The binder covers a patch of strands and adjoining loops on the large ribosomal subunit protein uL18 of Blochmanniella pennsylvanica. All structures and binding outcomes described here are computed, and none comes from an experiment.

Target sequence: MNKKDARIKRAVKTRKKLYKLDAIRLVIHRTCRHIYAQIIAKDNSNVLVAASTTEKLISSQLTTTSNKKAAAIVGKIIAERAIKKGIINVSFDRSGFKYHGRVKMLADRARQTGLSF

Starting binder sequence: QEEEEEDLEEEIIEIRYFKRMVRRQLANAEAKLAADGDEDTEETIRQLRVQLQGLEEELEELEEELEEQ

Predicted starting complex, target first:
């Protein structure tokens, strides 16, 4: 089993736990070039808001779209969009990524901006 | 260098997986828009299309990089 299969298995386990809790989820994915965030409804089918460094509004503020600063900005924007729609309480779904570095930075900024998780 | 190629191949597979997920999310949102006509759903669709396009561009770049190695 390689690193990717292990990460995918961790993501599946996390999703099963969150589905059981029937929670609105803040989900992150990171790649070599970009950071993506989504807030997904309890039914796991509807995306309520999304934000990523692929948006020109966000990428134009950055020299690099895959570092901790970029993660922080995505965290702020996703939280602002969620709060505008009245979404405050979420569960964090790190999609099998470890909770440090860019993932932690996104989460910390989202909390600072007003999300509760 | 073999470790770097393995990491690149793993990244490509992860992006393909996430891209399929975003395609399904977008299809769901488009079906909801057709049923309800909700303006919030239109905004979500625009946001997801940007994510999908970015994933497609990133995947293409990584696949070219892999072929060069």
């Amino acid at each position: 089993m390689n690193k990717k299969d292990a990460r995918i298995k961790r993501a599946v386990k996390t999703r099963k736990k969150l589905y059981k809790l029937d929670a609105i989820r803040l989900v992150i994915h990171r790649t070599c070039r970009h950071i993506y965030a989504q807030i997904i409804a309890k039914d796991n089918s509807n995306v309520l808001v999304a934000a990523s460094t692929t948006e020109k509004l966000i990428s134009s503020q950055l020299t690099t779209t895959s570092n901790k600063k970029a993660a922080a900005i995505v965290g702020k924007i996703i939280a602002e969009r969620a709060i505008k729609k009245g979404i405050i309480n979420v569960s964090f779904d790190r999609s099998g990524f470890k909770y440090h570095g860019r993932v932690k930075m996104l989460a910390d900024r989202a909390r600072q901006t007003g999300l509760s998780f | 260098q073999e470790e770097e190629e393995e990491d690149l191949e793993e990244e490509i597979i992860e992006i393909r997986y996430f891209k399929r997920m975003v395609r399904r999310q977008l299809a769901n949102a488009e079906a909801k828009l057709a049923a309800d006509g909700d303006e919030d759903t239109e905004e979500t669709i625009r946001q997801l299309r940007v994510q999908l396009q970015g994933l497609e561009e990133e995947l293409e770049e990584l696949e070219e990089e892999l072929e060069e190695q």

Target strand residues Tyr36, Gln38 and Ala50 to Ser52 form the middle of the patch. Target loops flank them, one carrying Thr31 to His34 and another Asn44 to Val47. The binder lays two helices across this surface. Each step makes swaps in the current lead, the best binder so far, and is judged against it.

## Step 1: positions 22 and 51

With alanine in place of Val22 and phenylalanine in place of Gln51, the predicted hold on the target is far looser. Binder Gln51, on the second helix, hydrogen-bonds to target Gln38 and the backbone of Ala37 and Ala51. Phenylalanine packs in the same area but cannot make these bonds, a likely cause of the loss. Position 22 gives up only a marginal contact.

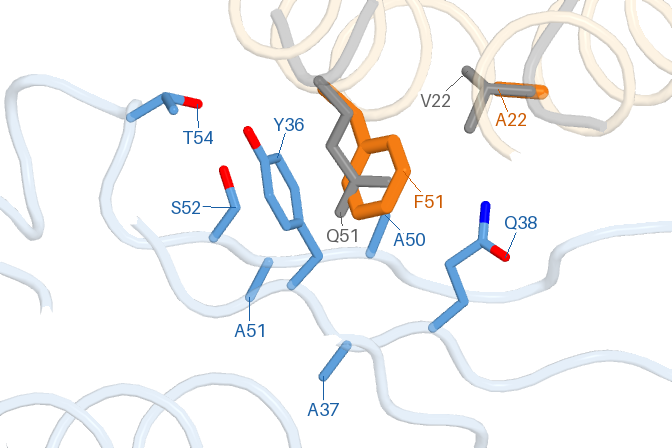
Phenylalanine in place of Gln51 and alanine in place of Val22, with old side chains gray, new ones orange, and target residues, including Tyr36 and Gln38, blue. The close-ups each come from a single predicted structure, whose polar contacts are dashed; the description keeps to bonds found in a majority of the models.

## Step 2: positions 13, 25, 40 and 51

Valine in place of Ile13, isoleucine in place of Gln25, glutamate in place of Asp40 and alanine in place of Gln51 seem to diminish predicted affinity. Binder Ala51 still touches target Tyr36 but lacks the glutamine's side-chain bonds, and binder Ile25 cannot bond to target Gln38. These polar losses probably outweigh the small contact changes at positions 13 and 40.

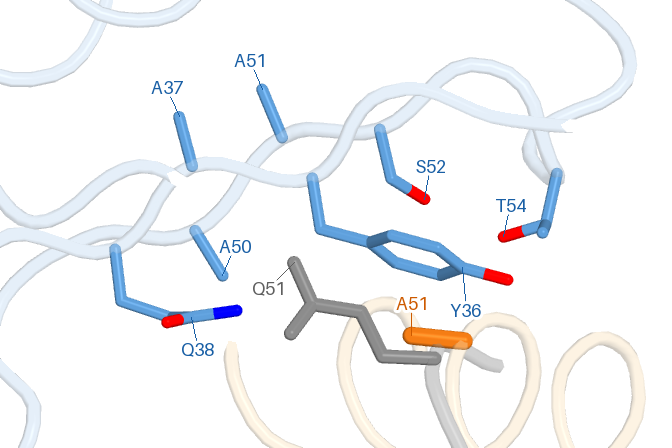
Alanine in place of Gln51, with target Tyr36, Gln38 and Thr54.

## Step 3: positions 13 and 51

This step introduces glutamate in place of Ile13 and asparagine in place of Gln51. Predicted affinity worsens. Neither residue at position 13 engages the target. Asparagine bonds to target Ser52 and Thr54 instead of Ala37, Gln38 and Ala51, suggesting that an amide one carbon shorter cannot reach the original partners.

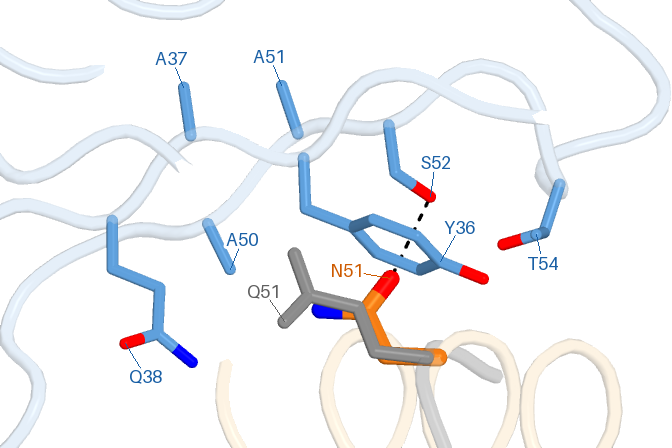
Asparagine in place of Gln51, with target Tyr36, Ser52 and Thr54.

## Step 4: positions 28 and 44

As a result of phenylalanine in place of Asn28 and valine in place of Thr44, computed affinity increases. Each swap surrenders a hydrogen bond to the target backbone. The ring, on the first helix, lies against target Ser45 and Asn46, while the valine, on the second, keeps the contact with target Val47. Binder Gln25 also gains a bond to the backbone of target Asn44. This loop may favor nonpolar cover, and both swaps enter the current lead.

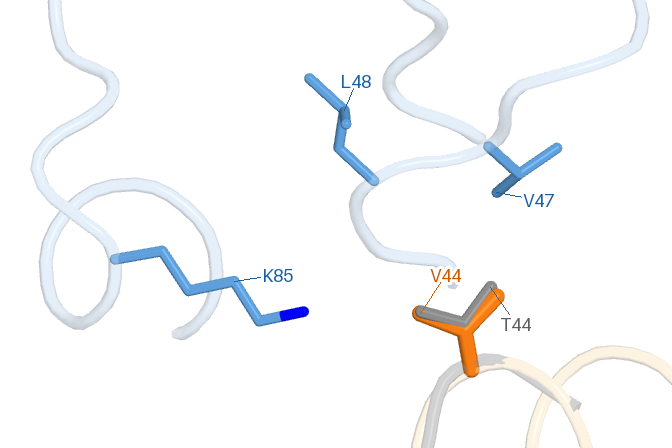
Valine in place of Thr44, with target Val47, Leu48 and Lys85.

## Step 5: positions 47 and 51

With leucine in place of Gln47 and glutamate in place of Gln51, the modelled hold is neither tighter nor looser. Glutamate retains glutamine's length and the bond to target Gln38, but loses the backbone bonds. Leucine exchanges a backbone bond to target Ala50 for contact with target Glu55. One swap may offset the other, and neither is kept.

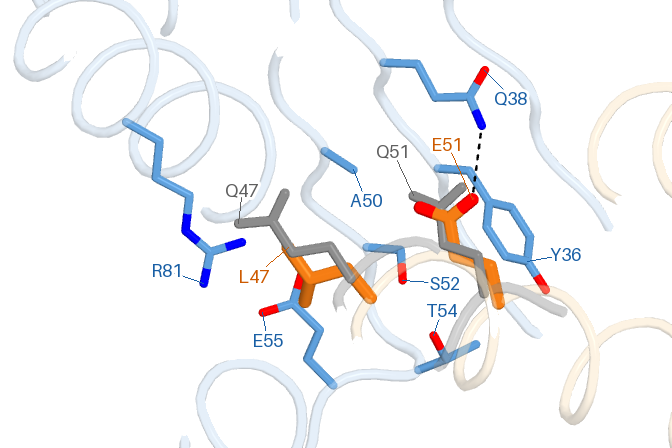
Glutamate in place of Gln51 and leucine in place of Gln47, with target Gln38, Ala50 and Glu55.

## Step 6: positions 32 and 48

Glutamate in place of Lys32 and aspartate in place of Leu48 appear to diminish predicted affinity sharply. Beforehand, binder Leu48 rests on target Val47, and binder Lys32 grazes target Asn46. The variant cannot be placed reliably, so its contacts are unknown. A charge facing the nonpolar valine is a plausible cause.

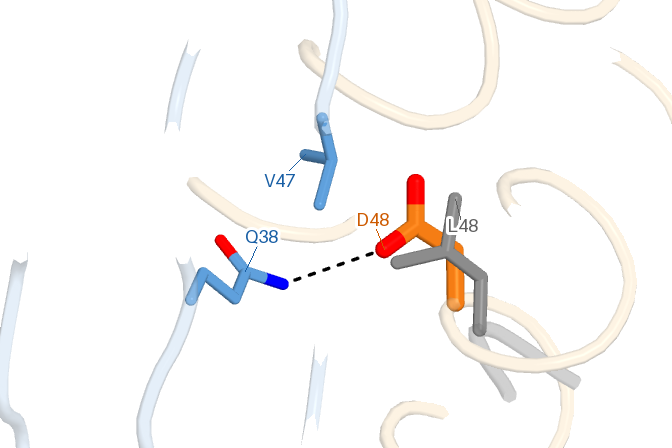
Aspartate in place of binder Leu48, with target Gln38 and Val47.

## Step 7: positions 14, 23, 56 and 62

The swaps are serine in place of Glu14, glutamate in place of Arg23, arginine in place of Glu56 and asparagine in place of Leu62. Predicted affinity improves. None of the replaced residues has a stable target contact in the current lead. Now binder Ser14 hydrogen-bonds to target His29, and binder Asn62 to target Arg33, while positions 23 and 56 remain unengaged. The new bonds may explain the gain, although no swap is isolated. All four are carried forward.

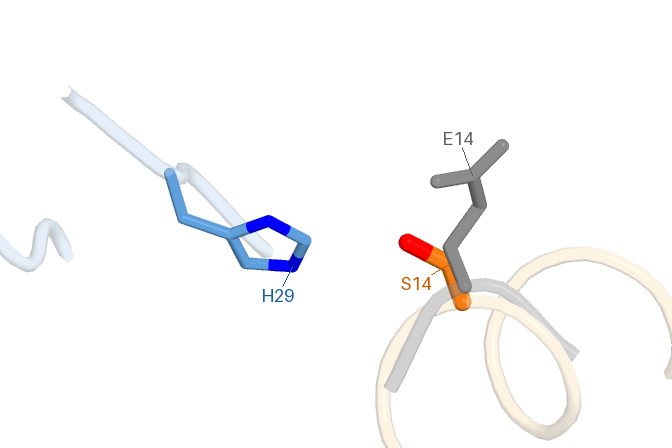
Serine in place of Glu14, with target His29.

## Step 8: positions 24 and 58

With asparagine in place of Arg24 and tyrosine in place of Glu58, computed affinity decreases. Position 24 has no lasting contact either way. Binder Glu58 hydrogen-bonds to target Thr31 and Tyr36, whereas tyrosine only leans on target Thr31 and Cys32. The bonds from binder Ser14 and Asn62 also vanish, so the bulky ring may disturb a wider polar network.

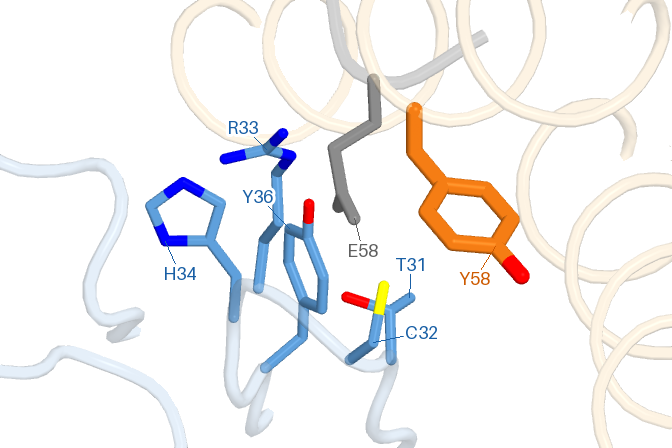
Tyrosine in place of Glu58, with target Thr31, Cys32, Arg33 and Tyr36.

## Step 9: positions 44 and 50

Tryptophan in place of Val44 and phenylalanine in place of Val50 make the predicted hold much looser. Tryptophan bonds to the backbone of target Leu48 but leaves target Val47. Phenylalanine keeps a backbone bond to target Thr54 but no longer packs against it, and binder Asp40 parts from target Lys85. One or both rings may be too large to sit closely.

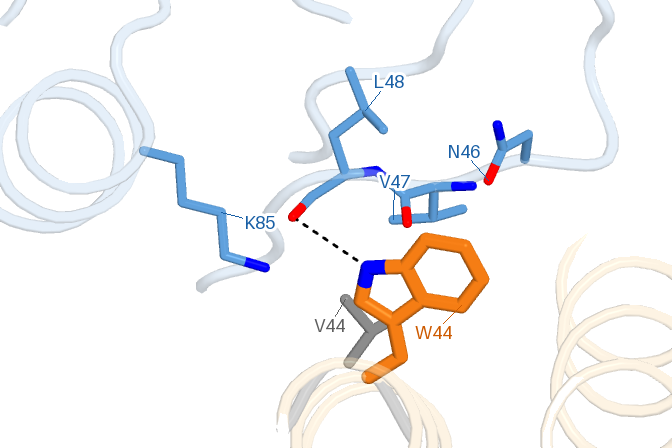
Tryptophan in place of Val44, with target Val47, Leu48 and Lys85.

## Step 10: positions 18, 48, 50 and 58

Histidine in place of Phe18, asparagine in place of Leu48, and tyrosine in place of both Val50 and Glu58 seem to reduce predicted affinity greatly. No trustworthy arrangement of the complex emerges, so new contacts cannot explain the result. The swaps remove the phenyl ring covering target His29, Tyr36 and Gln38 and alter positions involved in earlier losses. Any of them could contribute.

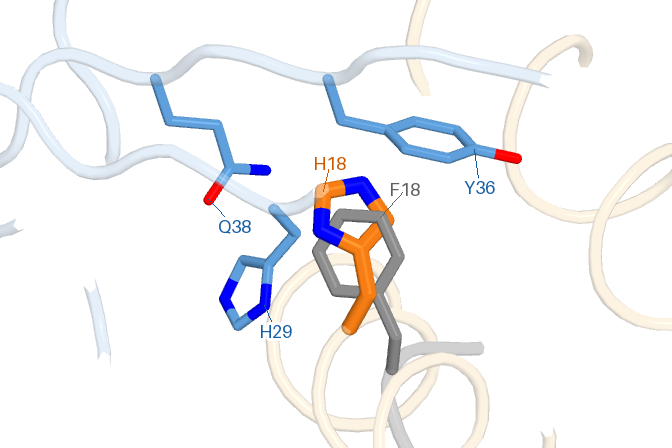
Histidine in place of Phe18, with target His29, Tyr36 and Gln38.

## Step 11: positions 32 and 48

This step places valine in place of both Lys32 and Leu48. Predicted affinity is maintained, and the current lead stands. The faint contact of position 32 with target Asn46 disappears, while binder Val48 still meets target Val47. Set beside step 6, this suggests that nonpolar character matters more than exact size at position 48.

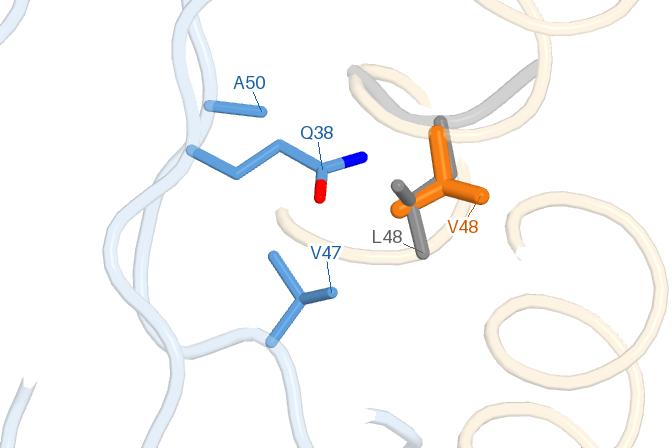
Valine in place of binder Leu48, with target Gln38, Val47 and Ala50.

## Step 12: positions 18 and 51

As a result of leucine in place of Phe18 and arginine in place of Gln51, computed affinity falls steeply. Leucine reaches target His29 but misses Tyr36 and Gln38. Arginine preserves the bonds to the target backbone, yet loses target Gln38 and Ser52, and binder Leu48 separates from target Val47. The backbone bonds alone appear insufficient, though the loss cannot be assigned to either swap.

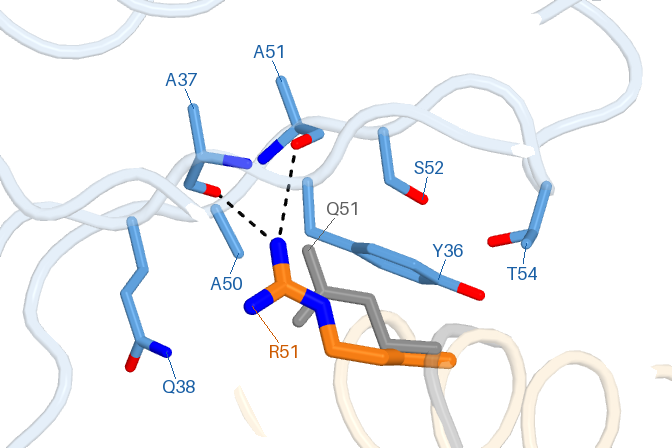
Arginine in place of Gln51, with target Tyr36, Ala37, Gln38 and Ala51.

## Step 13: positions 47 and 61

With leucine in place of Gln47 and isoleucine in place of Glu61, the modelled hold is tighter. Leucine again gives up the backbone bond to target Ala50 and packs against target Ala50 and Glu55. Isoleucine replaces a salt bridge to target Arg33 with packing. Both may benefit from the carbon stems of charged side chains, and both join the current lead.

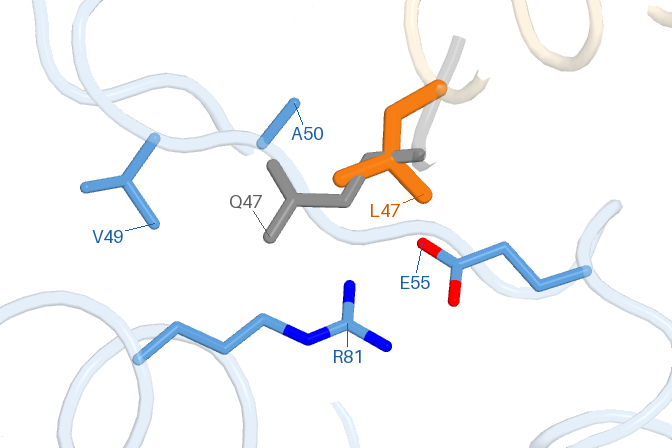
Leucine in place of Gln47, with target Ala50 and Glu55.

## Step 14: positions 5 and 45

Lysine in place of Glu5 and valine in place of Ile45 seem to leave predicted affinity intact. Position 5, in the binder's opening loop, and position 45, on its second helix, make no persistent target contact before or after. The swaps are not retained.

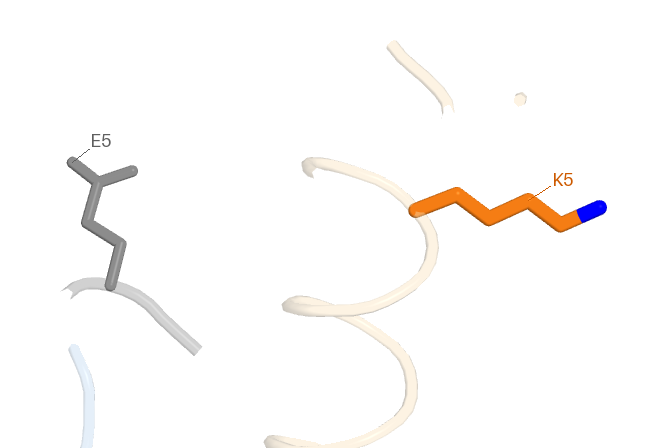
Lysine in place of Glu5, with the old binder overlaid on the new pose and no target residue near enough to draw.

## Step 15: positions 17 and 28

The swaps are arginine in place of Tyr17 and serine in place of Phe28. Predicted affinity is maintained, and neither is adopted. Position 17 stays off the interface, while serine keeps contact with target Ser45 but not Asn46. The ring introduced in step 4 thus appears dispensable here.

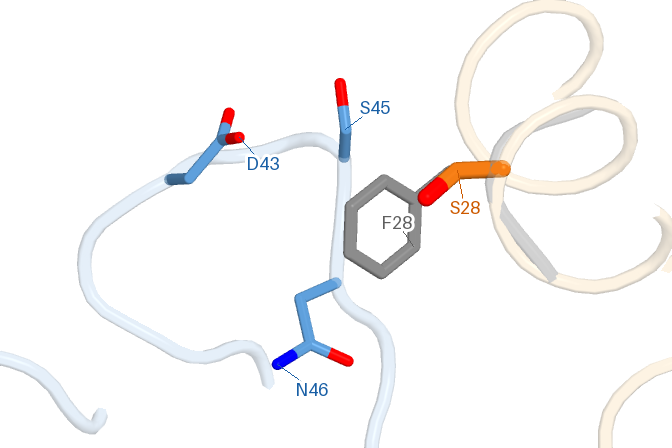
Serine in place of Phe28, with target Asp43, Ser45 and Asn46.

## Step 16: positions 2 and 6

With glutamine in place of Glu2 and arginine in place of Glu6, computed affinity holds. Binder Glu2 only brushes target His100, and neither new loop residue finds a steady partner. The current lead is unchanged.

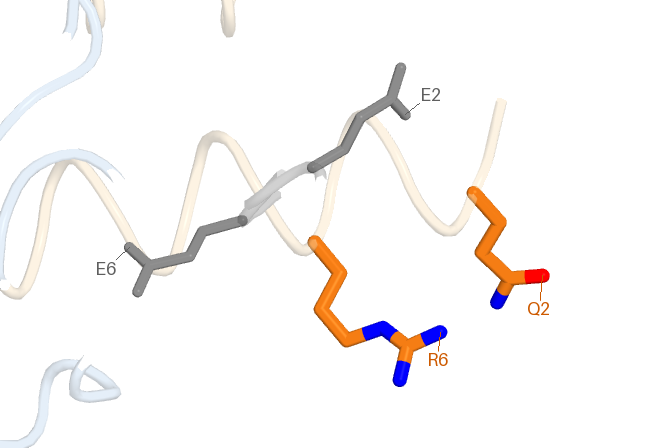
Arginine in place of Glu6 and glutamine in place of Glu2, with the old binder overlaid on the new pose and no target residue within drawing range.

## Step 17: positions 10 and 50

Arginine in place of Glu10 and isoleucine in place of Val50 leave the predicted hold about as tight. Position 10 is unengaged in both designs. Isoleucine, only slightly larger than valine, rests on the same target residues, Thr54 and Glu55. Neither swap is kept.

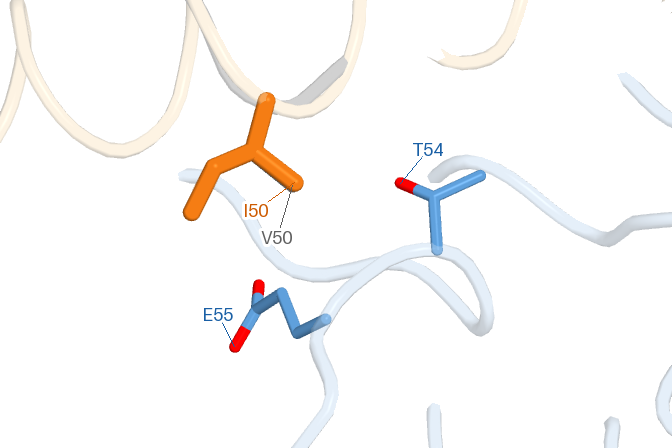
Isoleucine in place of Val50, with target Thr54 and Glu55.

## Step 18: positions 6 and 17

Methionine in place of Glu6 and isoleucine in place of Tyr17 appear to preserve predicted affinity. Methionine newly skims target Phe97, binder Glu4 gains a salt bridge to target Lys98, and position 17 remains free. These peripheral contacts bring no evident benefit, and the swaps are dropped.

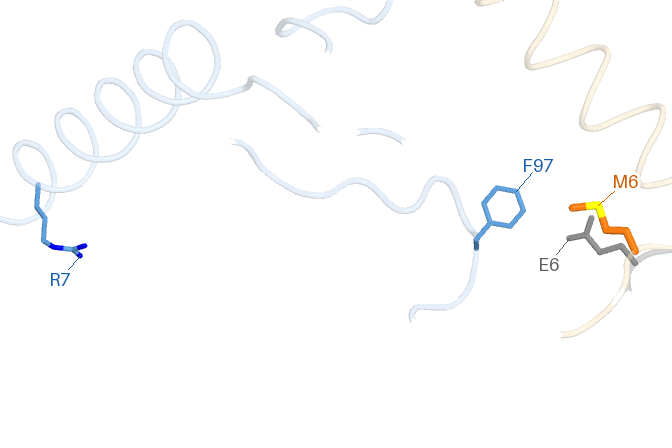
Methionine in place of Glu6, with target Arg7 and Phe97.

## Step 19: positions 10 and 25

This step introduces aspartate in place of Glu10 and tyrosine in place of Gln25. Predicted affinity is maintained, and the current lead stays. Position 10 still lacks a partner. Tyrosine loses the hydrogen bonds to target Gln38 and Asn44 but adds packing against target Gln38 and Ile40, which may compensate.

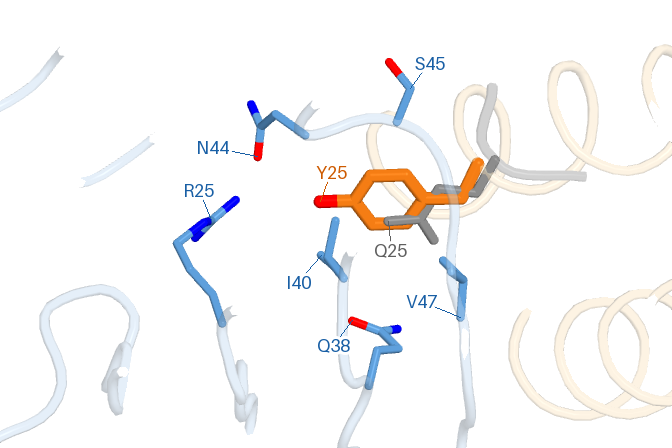
Tyrosine in place of Gln25, with target Gln38, Ile40, Ser45 and Val47.

## The best design

The best design arises in step 13, combines the swaps of steps 4, 7 and 13, and is predicted to bind far better than the start, with a confidently modelled interface.

Final binder sequence: QEEEEEDLEEEIISIRYFKRMVERQLAFAEAKLAADGDEDTEEVIRLLRVQLQGLREELEINEEELEEQ

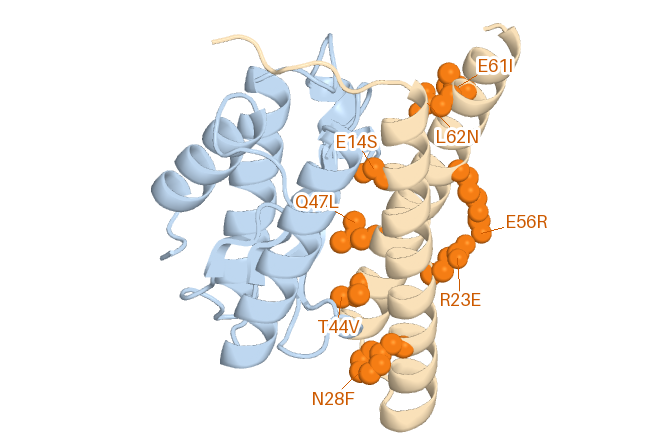
The whole final complex, with the target pale blue, the binder pale orange and side chains that differ from the start as orange spheres.

## What the predictions favor

Over the target's central strands, the predictions favor glutamine at binder position 51, able to bond to both target Gln38 and the strand backbone, and phenylalanine at position 18 against target Tyr36. Around target Val47, Ala50 and Thr54, they favor modest aliphatic side chains at binder positions 44, 47, 48 and 50. Near target His29 to His34, they favor binder Glu58, with small hydrogen-bonding residues at positions 14 and 62 and isoleucine at 61. Binder positions 25 and 28 tolerate varied chemistry.

Because the swaps come in groups, these individual preferences are inferences. The predictions argue against alanine, asparagine, phenylalanine or arginine at binder position 51, polar or charged residues at 48, large aromatic rings at 44, 50 or 58, and removal of the phenyl ring at 18.